# Mutating a minibinder against a Chthoniobacter response regulator

The target, a response regulator receiver protein from Chthoniobacter: MNTNSEHGGRLKVLVVDDEPTILFTLKRILEHAGYEVHTAQSGREGWQTFQQGQWDLVTLDRSMPEMNGEEVAAEIRRVAPKTPIVLITGFTGAVVRTWLFDAILGKPFRPAELLDHLRLVLAKYAQPTQRQVA

The starting minibinder: SEEEEEKQEENENEIFYLFQVLLRVKKKDKMAVLKKLKKFTKQLEKLNKKSEVYKYVKKERDKYLKKLKQ

The predicted pose of the binder on its target:
């Protein structure tokens, strides 16, 4: 680990959901787990915020007015096809375009479930330099 | 203390879960709304009342209640 990465470069997560209390509590939960968290209160704001930075993962609520989570995911895939996306929805069985997402999490969920999904998804993209799996 | 911090975190996690449950109840089902709101409020009162999370979530709960009356 070098000096610029003493924190290891905190993983940056963008959380998009139109419900303010969900955003507030999710932000606290993810920050306690060690993530750098940014939030957006709409699909359009989420897409705009995504374009203004570099992100290690995005969580998207599906049901948002005007620009829903599937539409945001489609835009992200066009410009950053390797950025992990977790979809959050109340209707997991109704998701048709599953190829847009690295994981789909059903509401209501416990924080531990979200954290487990994030870790699993991020592990797929990480290449541990210190731990080589045979 | 570390035990108090862990208990507060557990209470915050439960608030997050219960708020999701409250949001999913159909507003026309008044009895279900009241039941979930009571459970949520009971859990909210377990938070440290001086914490930022308590103050924020209580304000949002009060907004939710106000919208139900209109």
């Amino acid at each position: 680990m070098n000096t610029n990465s003493e924190h290891g470069g905190r993983l940056k997560v963008l959380v998009v959901d139109d419900e303010p209390t969900i955003l507030f509590t999710l932000k606290r939960i993810l920050e306690h787990a060690g993530y750098e968290v940014h939030t957006a209160q709409s699909g359009r704001e989420g897409w705009q915020t995504f374009q203004q930075g570099q992100w290690d993962l995005v969580t998207l609520d599906r049901s948002m007015p005007e620009m829903n989570g599937e539409e945001v995911a489609a835009e992200i895939r066009r410009v950053a096809p390797k950025t992990p996306i977790v979809l959050i929805t109340g209707f997991t069985g109704a998701v048709v375009r599953t190829w847009l997402f690295d994981a789909i999490l059903g509401k209501p969920f416990r924080p531990a479930e979200l954290l487990d999904h994030l870790r699993l998804v991020l592990a797929k993209y990480a290449q541990p330099t210190q731990r080589q799996v045979a | 203390s570390e035990e108090e911090e862990e208990k507060q975190e557990e209470n915050e996690n439960e608030i997050f879960y219960l708020f999701q449950v409250l949001l999913r109840v159909k507003k026309k089902d008044k009895m279900a709304v009241l039941k979930k709101l009571k459970k949520f409020t009971k859990q909210l009162e377990k938070l440290n009342k001086k914490s930022e999370v308590y103050k924020y979530v209580k304000k949002e709960r009060d907004k939710y209640l106000k919208k139900l009356k209109q």

The target's site combines a helical surface, including Thr21, Phe24, Thr25, Arg28 and Ile29, with neighboring loops, notably the stretch from Lys107 to Arg110. The binder meets it with helices 1 and 3, and each new design mutates the running best. All structures and outcomes here are computed, and none has been tested in the lab.

## M31K

Q: How is predicted binding affected by M31K?

A: It isn't, really. Binder position 31, in helix 2, makes no lasting target contact as methionine or lysine, so Met31 stays.

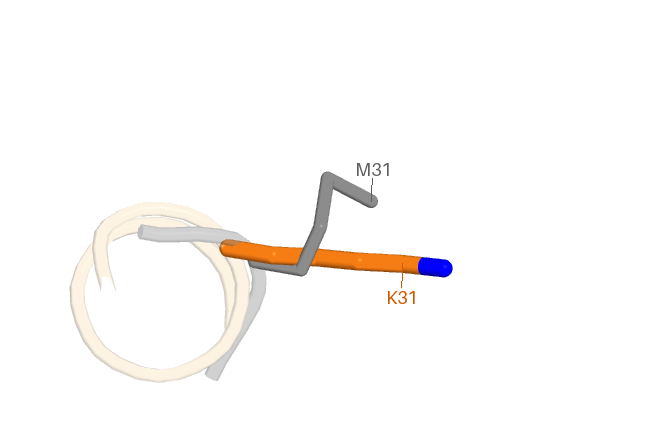
M31K, with no target residue near enough to draw; close-ups show old side chains in gray, new ones in orange and target residues in blue. In every panel, a dashed line is a polar contact in that particular model; a bond that most other predictions lack is treated as absent in the text.

## Q20N, L23K, E52M and E60R

Q: Which direction does predicted binding move with Q20N, L23K, E52M and E60R?

A: Sharply downward, with no reliable pose. In the running best, binder Gln20 hydrogen-bonds to the backbone of target Phe109, and binder Leu23 rests on target Glu19 and Ile22. In helix 3, Glu52 grazes target Phe24 and Glu60 lies on target Thr21. Asparagine may be too short for that hydrogen bond, and lysine too polar beside Ile22, but no single mutation can be blamed.

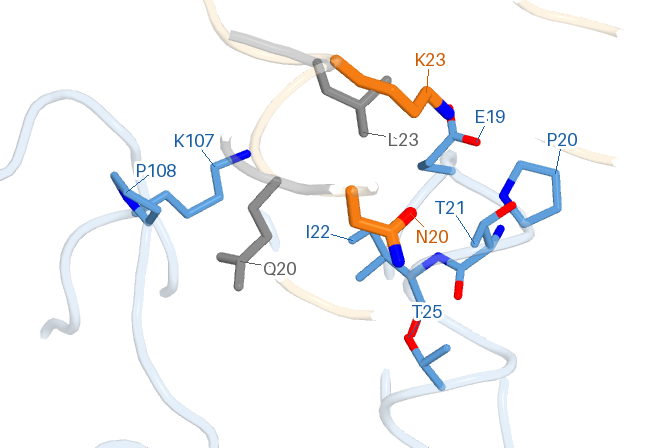
Q20N and L23K, overlaid on the earlier pose, near target Glu19, Ile22 and Pro108.

## R24K

Q: What's the predicted effect of R24K on binding?

A: Neutral. Binder Arg24, in helix 1, lies against target Gly90 and Lys107. Lysine instead hydrogen-bonds to the Lys107 backbone and touches target Pro108. Either long, positive side chain seems to suit these loops, and arginine stays.

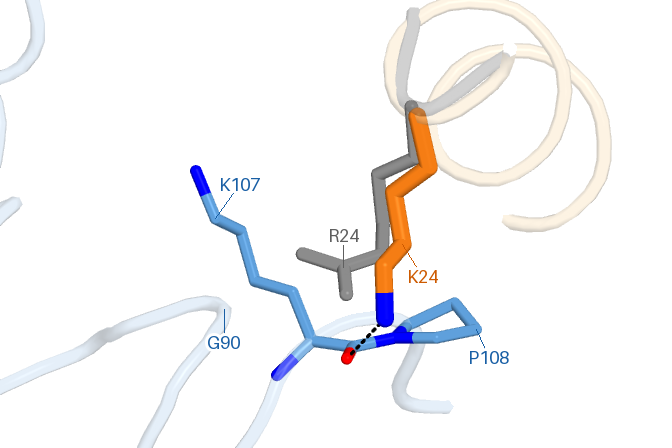
R24K beside target Gly90, Lys107 and Pro108.

## E12Q, F16M, F19H and E60K

Q: How should the design with E12Q, F16M, F19H and E60K rank against the running best in predicted binding?

A: Far below it, without a trustworthy pose. Binder Glu12 loses the charge behind its salt bridge to target Arg28. Binder Phe16 gives up a ring nestled among target Ile22, Leu26, Ile29 and Phe109, and binder Phe19, on target Thr21 and Ile22, turns more polar. Lysine at binder position 60 could relieve repulsion from target Glu19, but any benefit is hidden in the group.

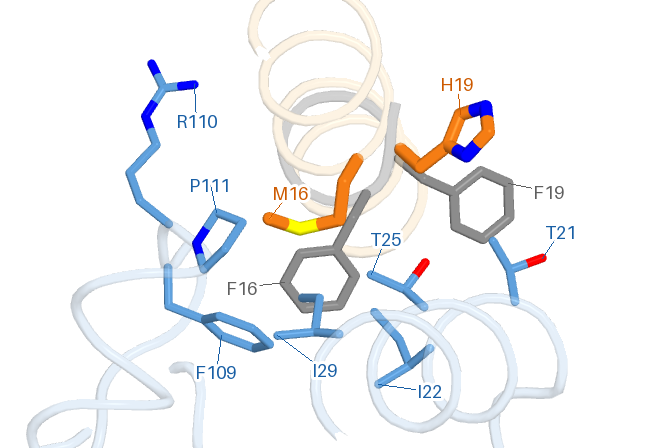
F16M and F19H near target Thr21, Ile22, Ile29 and Phe109.

## N13I

Q: How is predicted binding affected by N13I?

A: Negatively. Binder position 13, in helix 1, sits against target Pro111 with either side chain. A hydrophobic residue looks reasonable beside proline, and the contacts don't explain the drop.

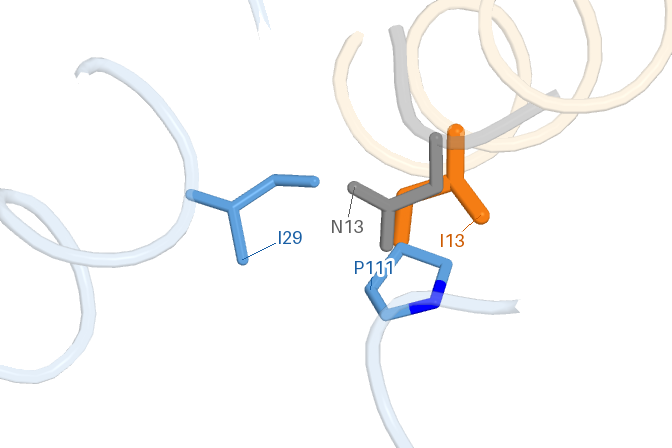
N13I beside target Ile29 and Pro111.

## E9Q

Q: Which direction does predicted binding move with E9Q?

A: Upward, making this the running best. Binder Glu9, in helix 1, has no stable partner, whereas glutamine leans on target His32 and hydrogen-bonds to it. The neutral amide can both donate and accept hydrogen bonds, which may help it pair with histidine. The gain comes even though binder Leu23 loses contact with target Glu19 and Ile22.

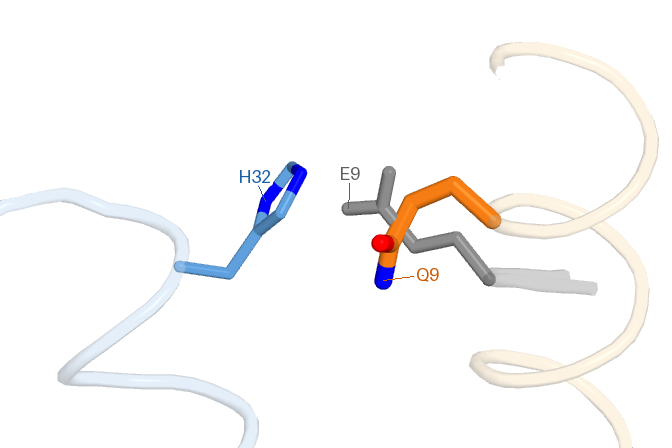
E9Q beside target His32.

## Y56Q

Q: What's the predicted effect of Y56Q on binding?

A: Negative, and strongly so. Binder Tyr56, in helix 3, covers target Thr21 and Phe24, while the glutamine design finds no dependable pose. A flexible amide probably cannot replace the broad aromatic face on this patch.

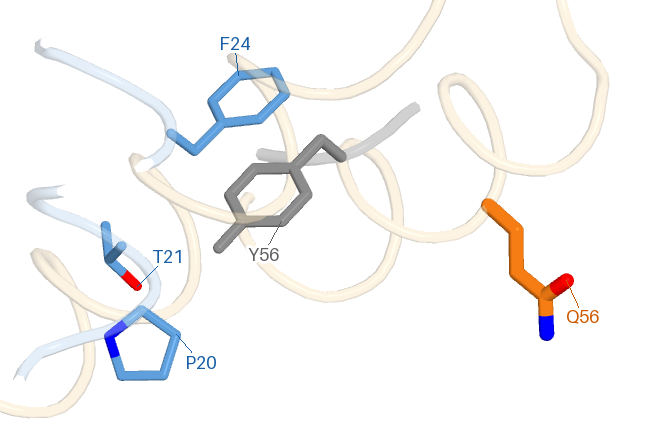
Y56Q, overlaid on the earlier pose, beside target Pro20, Thr21 and Phe24.

## V21K

Q: How should the V21K design rank against the running best in predicted binding?

A: Below it. Valine and lysine both touch target Pro108 from this spot in helix 1, so the contacts offer no clear reason. The binder keeps Val21.

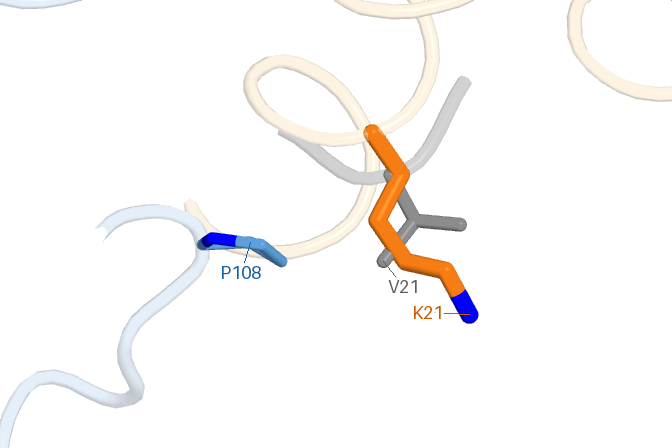
V21K beside target Pro108.

## V53S

Q: How is predicted binding affected by V53S?

A: Very negatively. Binder Val53, in helix 3, packs against target Phe24 and Arg28. Serine hydrogen-bonds to Arg28 but loses that packing, and binder Glu52 loses a salt bridge to the same arginine. The new bond apparently cannot make up for these losses.

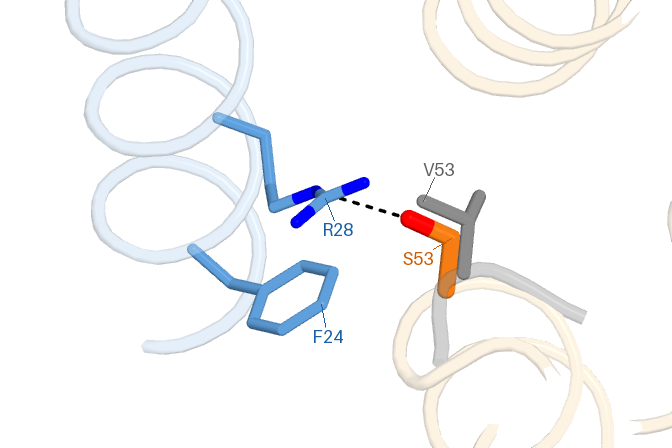
V53S beside target Phe24 and Arg28.

## Q9E, E14D, F19W and V53A

Q: Which direction does predicted binding move with Q9E, E14D, F19W and V53A?

A: Steeply downward, and no convincing pose emerges. The binder gives up the glutamine that meets target His32, shortens the acid paired with target Arg110, enlarges the ring on target Thr21 and trims the valine on target Phe24. Any of these could contribute.

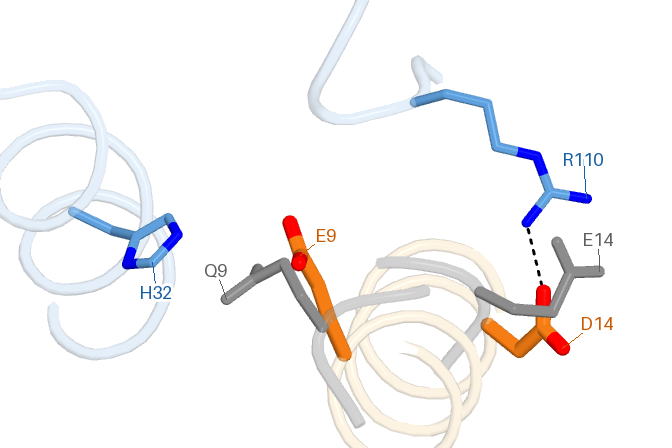
Q9E and E14D with target His32 and Arg110.

## Q8D

Q: What's the predicted effect of Q8D on binding?

A: Neutral. Neither side chain holds on to the target from this early position in helix 1, and the binder keeps Gln8.

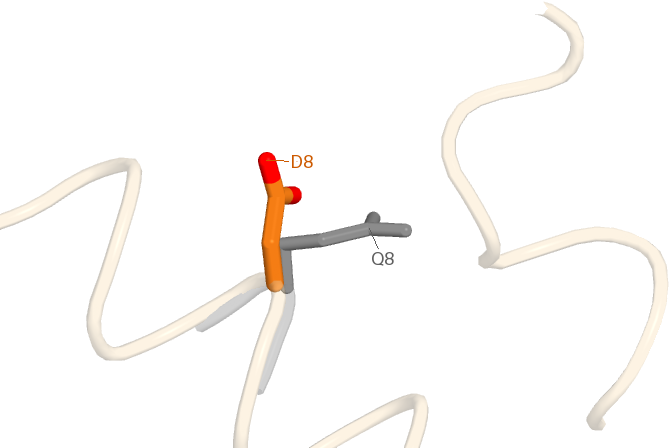
Q8D, with no target residue close enough to show.

## V21K, A32G, F40Y and V57F

Q: How should the design with V21K, A32G, F40Y and V57F rank against the running best in predicted binding?

A: Above it, so all four mutations carry forward. In helix 3, binder Phe57 reaches target Thr21, where valine made no regular contact. Binder Lys21 touches target Pro108 as valine did, and binder positions 32 and 40, in helix 2, remain off the interface.

Other contacts shift too. Binder Phe16 trades target Arg28 for Phe109 and Pro111, binder Phe19 picks up target Glu19, and binder Gln9 lets go of target His32. The larger side chain at 57 is a plausible contributor, especially as V21K alone was unfavorable, but the gain belongs to the group.

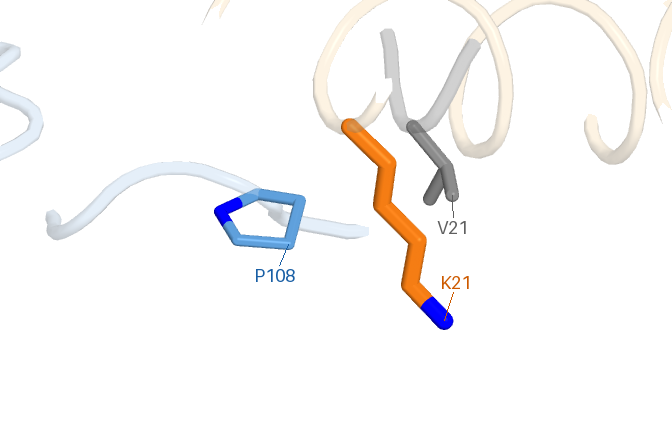
V21K beside target Pro108.

## D62K

Q: How is predicted binding affected by D62K?

A: Negatively. Binder position 62, in helix 3, has no sustained target contact either way. Yet binder Phe16 slips from target Phe109 and Pro111 back to Arg28, and binder Phe19 leaves target Glu19. Binder Gln9 regains target His32, and binder Glu52 its salt bridge to target Arg28. The charge reversal may act indirectly, by changing how the binder sits.

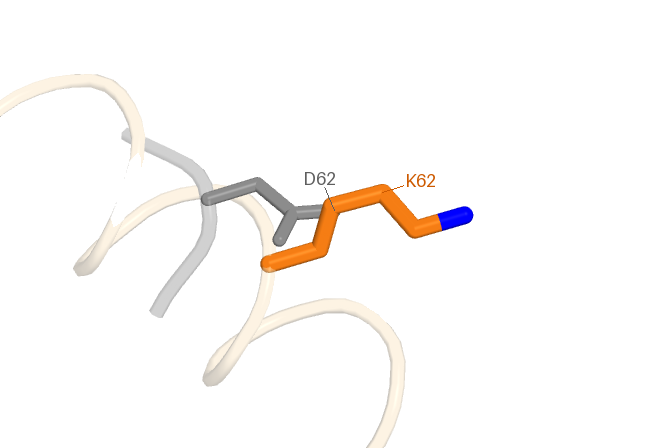
D62K, with no target residue within drawing range.

## K42E

Q: Which direction does predicted binding move with K42E?

A: Nowhere; it stays about flat. This charge reversal falls in helix 2, where neither side chain engages the target, and the binder retains Lys42.

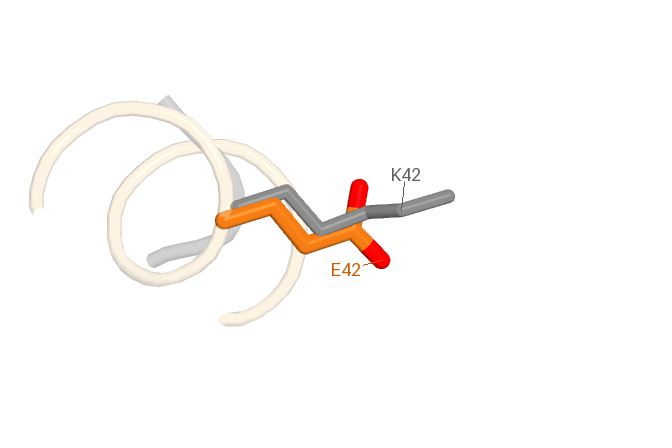
K42E, with no target residue nearby to display.

## V53T

Q: What's the predicted effect of V53T on binding?

A: Neutral, so the binder keeps Val53. Threonine hydrogen-bonds to target Arg28, as serine did, but also preserves valine's packing on target Phe24. Its branched, valine-like shape suggests that covering this ring matters more than the hydrogen bond.

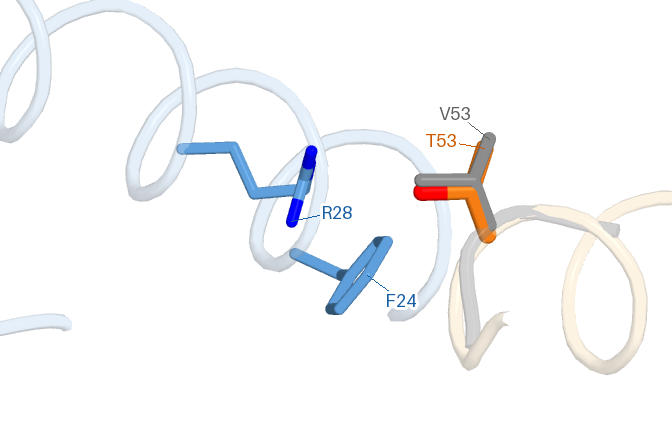
V53T beside target Phe24 and Arg28.

## E4Q

Q: How should the E4Q design rank against the running best in predicted binding?

A: About level with it. Near the start of helix 1, neither side chain has a consistent target partner, and binder Glu4 stays.

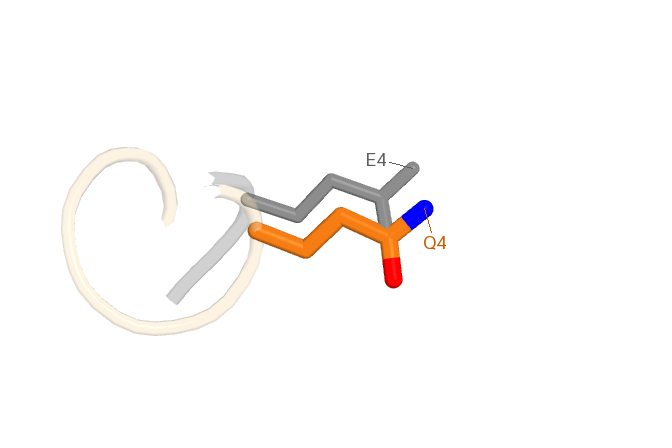
E4Q, with no target residue close enough to draw.

## The final design

The best design overall carries E9Q, V21K, A32G, F40Y and V57F. It ranks far above the start in predicted binding, with a confidently modelled interface.

Its sequence: SEEEEEKQQENENEIFYLFQKLLRVKKKDKMGVLKKLKKYTKQLEKLNKKSEVYKYFKKERDKYLKKLKQ

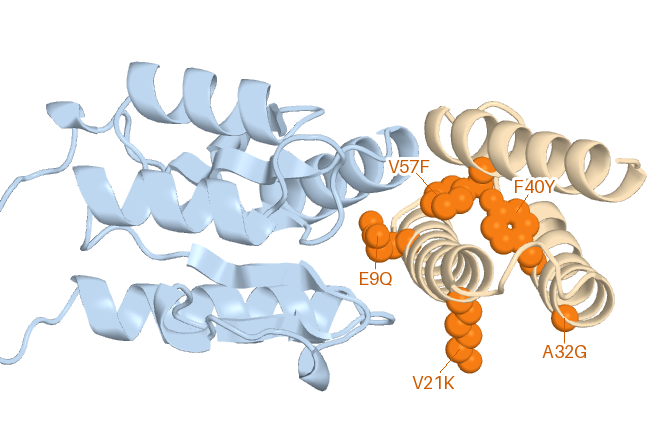
The final complex, with the target in pale blue, the binder in pale orange and side chains that differ from the start as orange spheres.

## What this target wants

The predictions favor an aromatic core on helix 1: binder Phe16 on target Thr25, Ile29, Phe109 and Pro111, Tyr17 along the target's Pro108 to Arg110 loop, and Phe19 with Leu23 on target Ile22. Around it, binder Glu12 and Glu14 pair with target Arg28 and Arg110, and binder Gln20 reaches the backbone of target Phe109. These roles rest on modelled contacts, as none of these residues was mutated alone. Binder position 24 accepts arginine or lysine, and position 9 favors glutamine over glutamate, although its contact with target His32 does not last.

On helix 3, the predictions favor covering target Thr21 and Phe24, with an aromatic ring at binder position 56, a branched valine or threonine at 53, and possibly phenylalanine at 57. The clearest things to avoid are glutamine at 56 and serine at 53. N13I, D62K and V21K on its own also lower predicted binding, while the substitutions tried at binder positions 4, 8, 31 and 42 make little difference.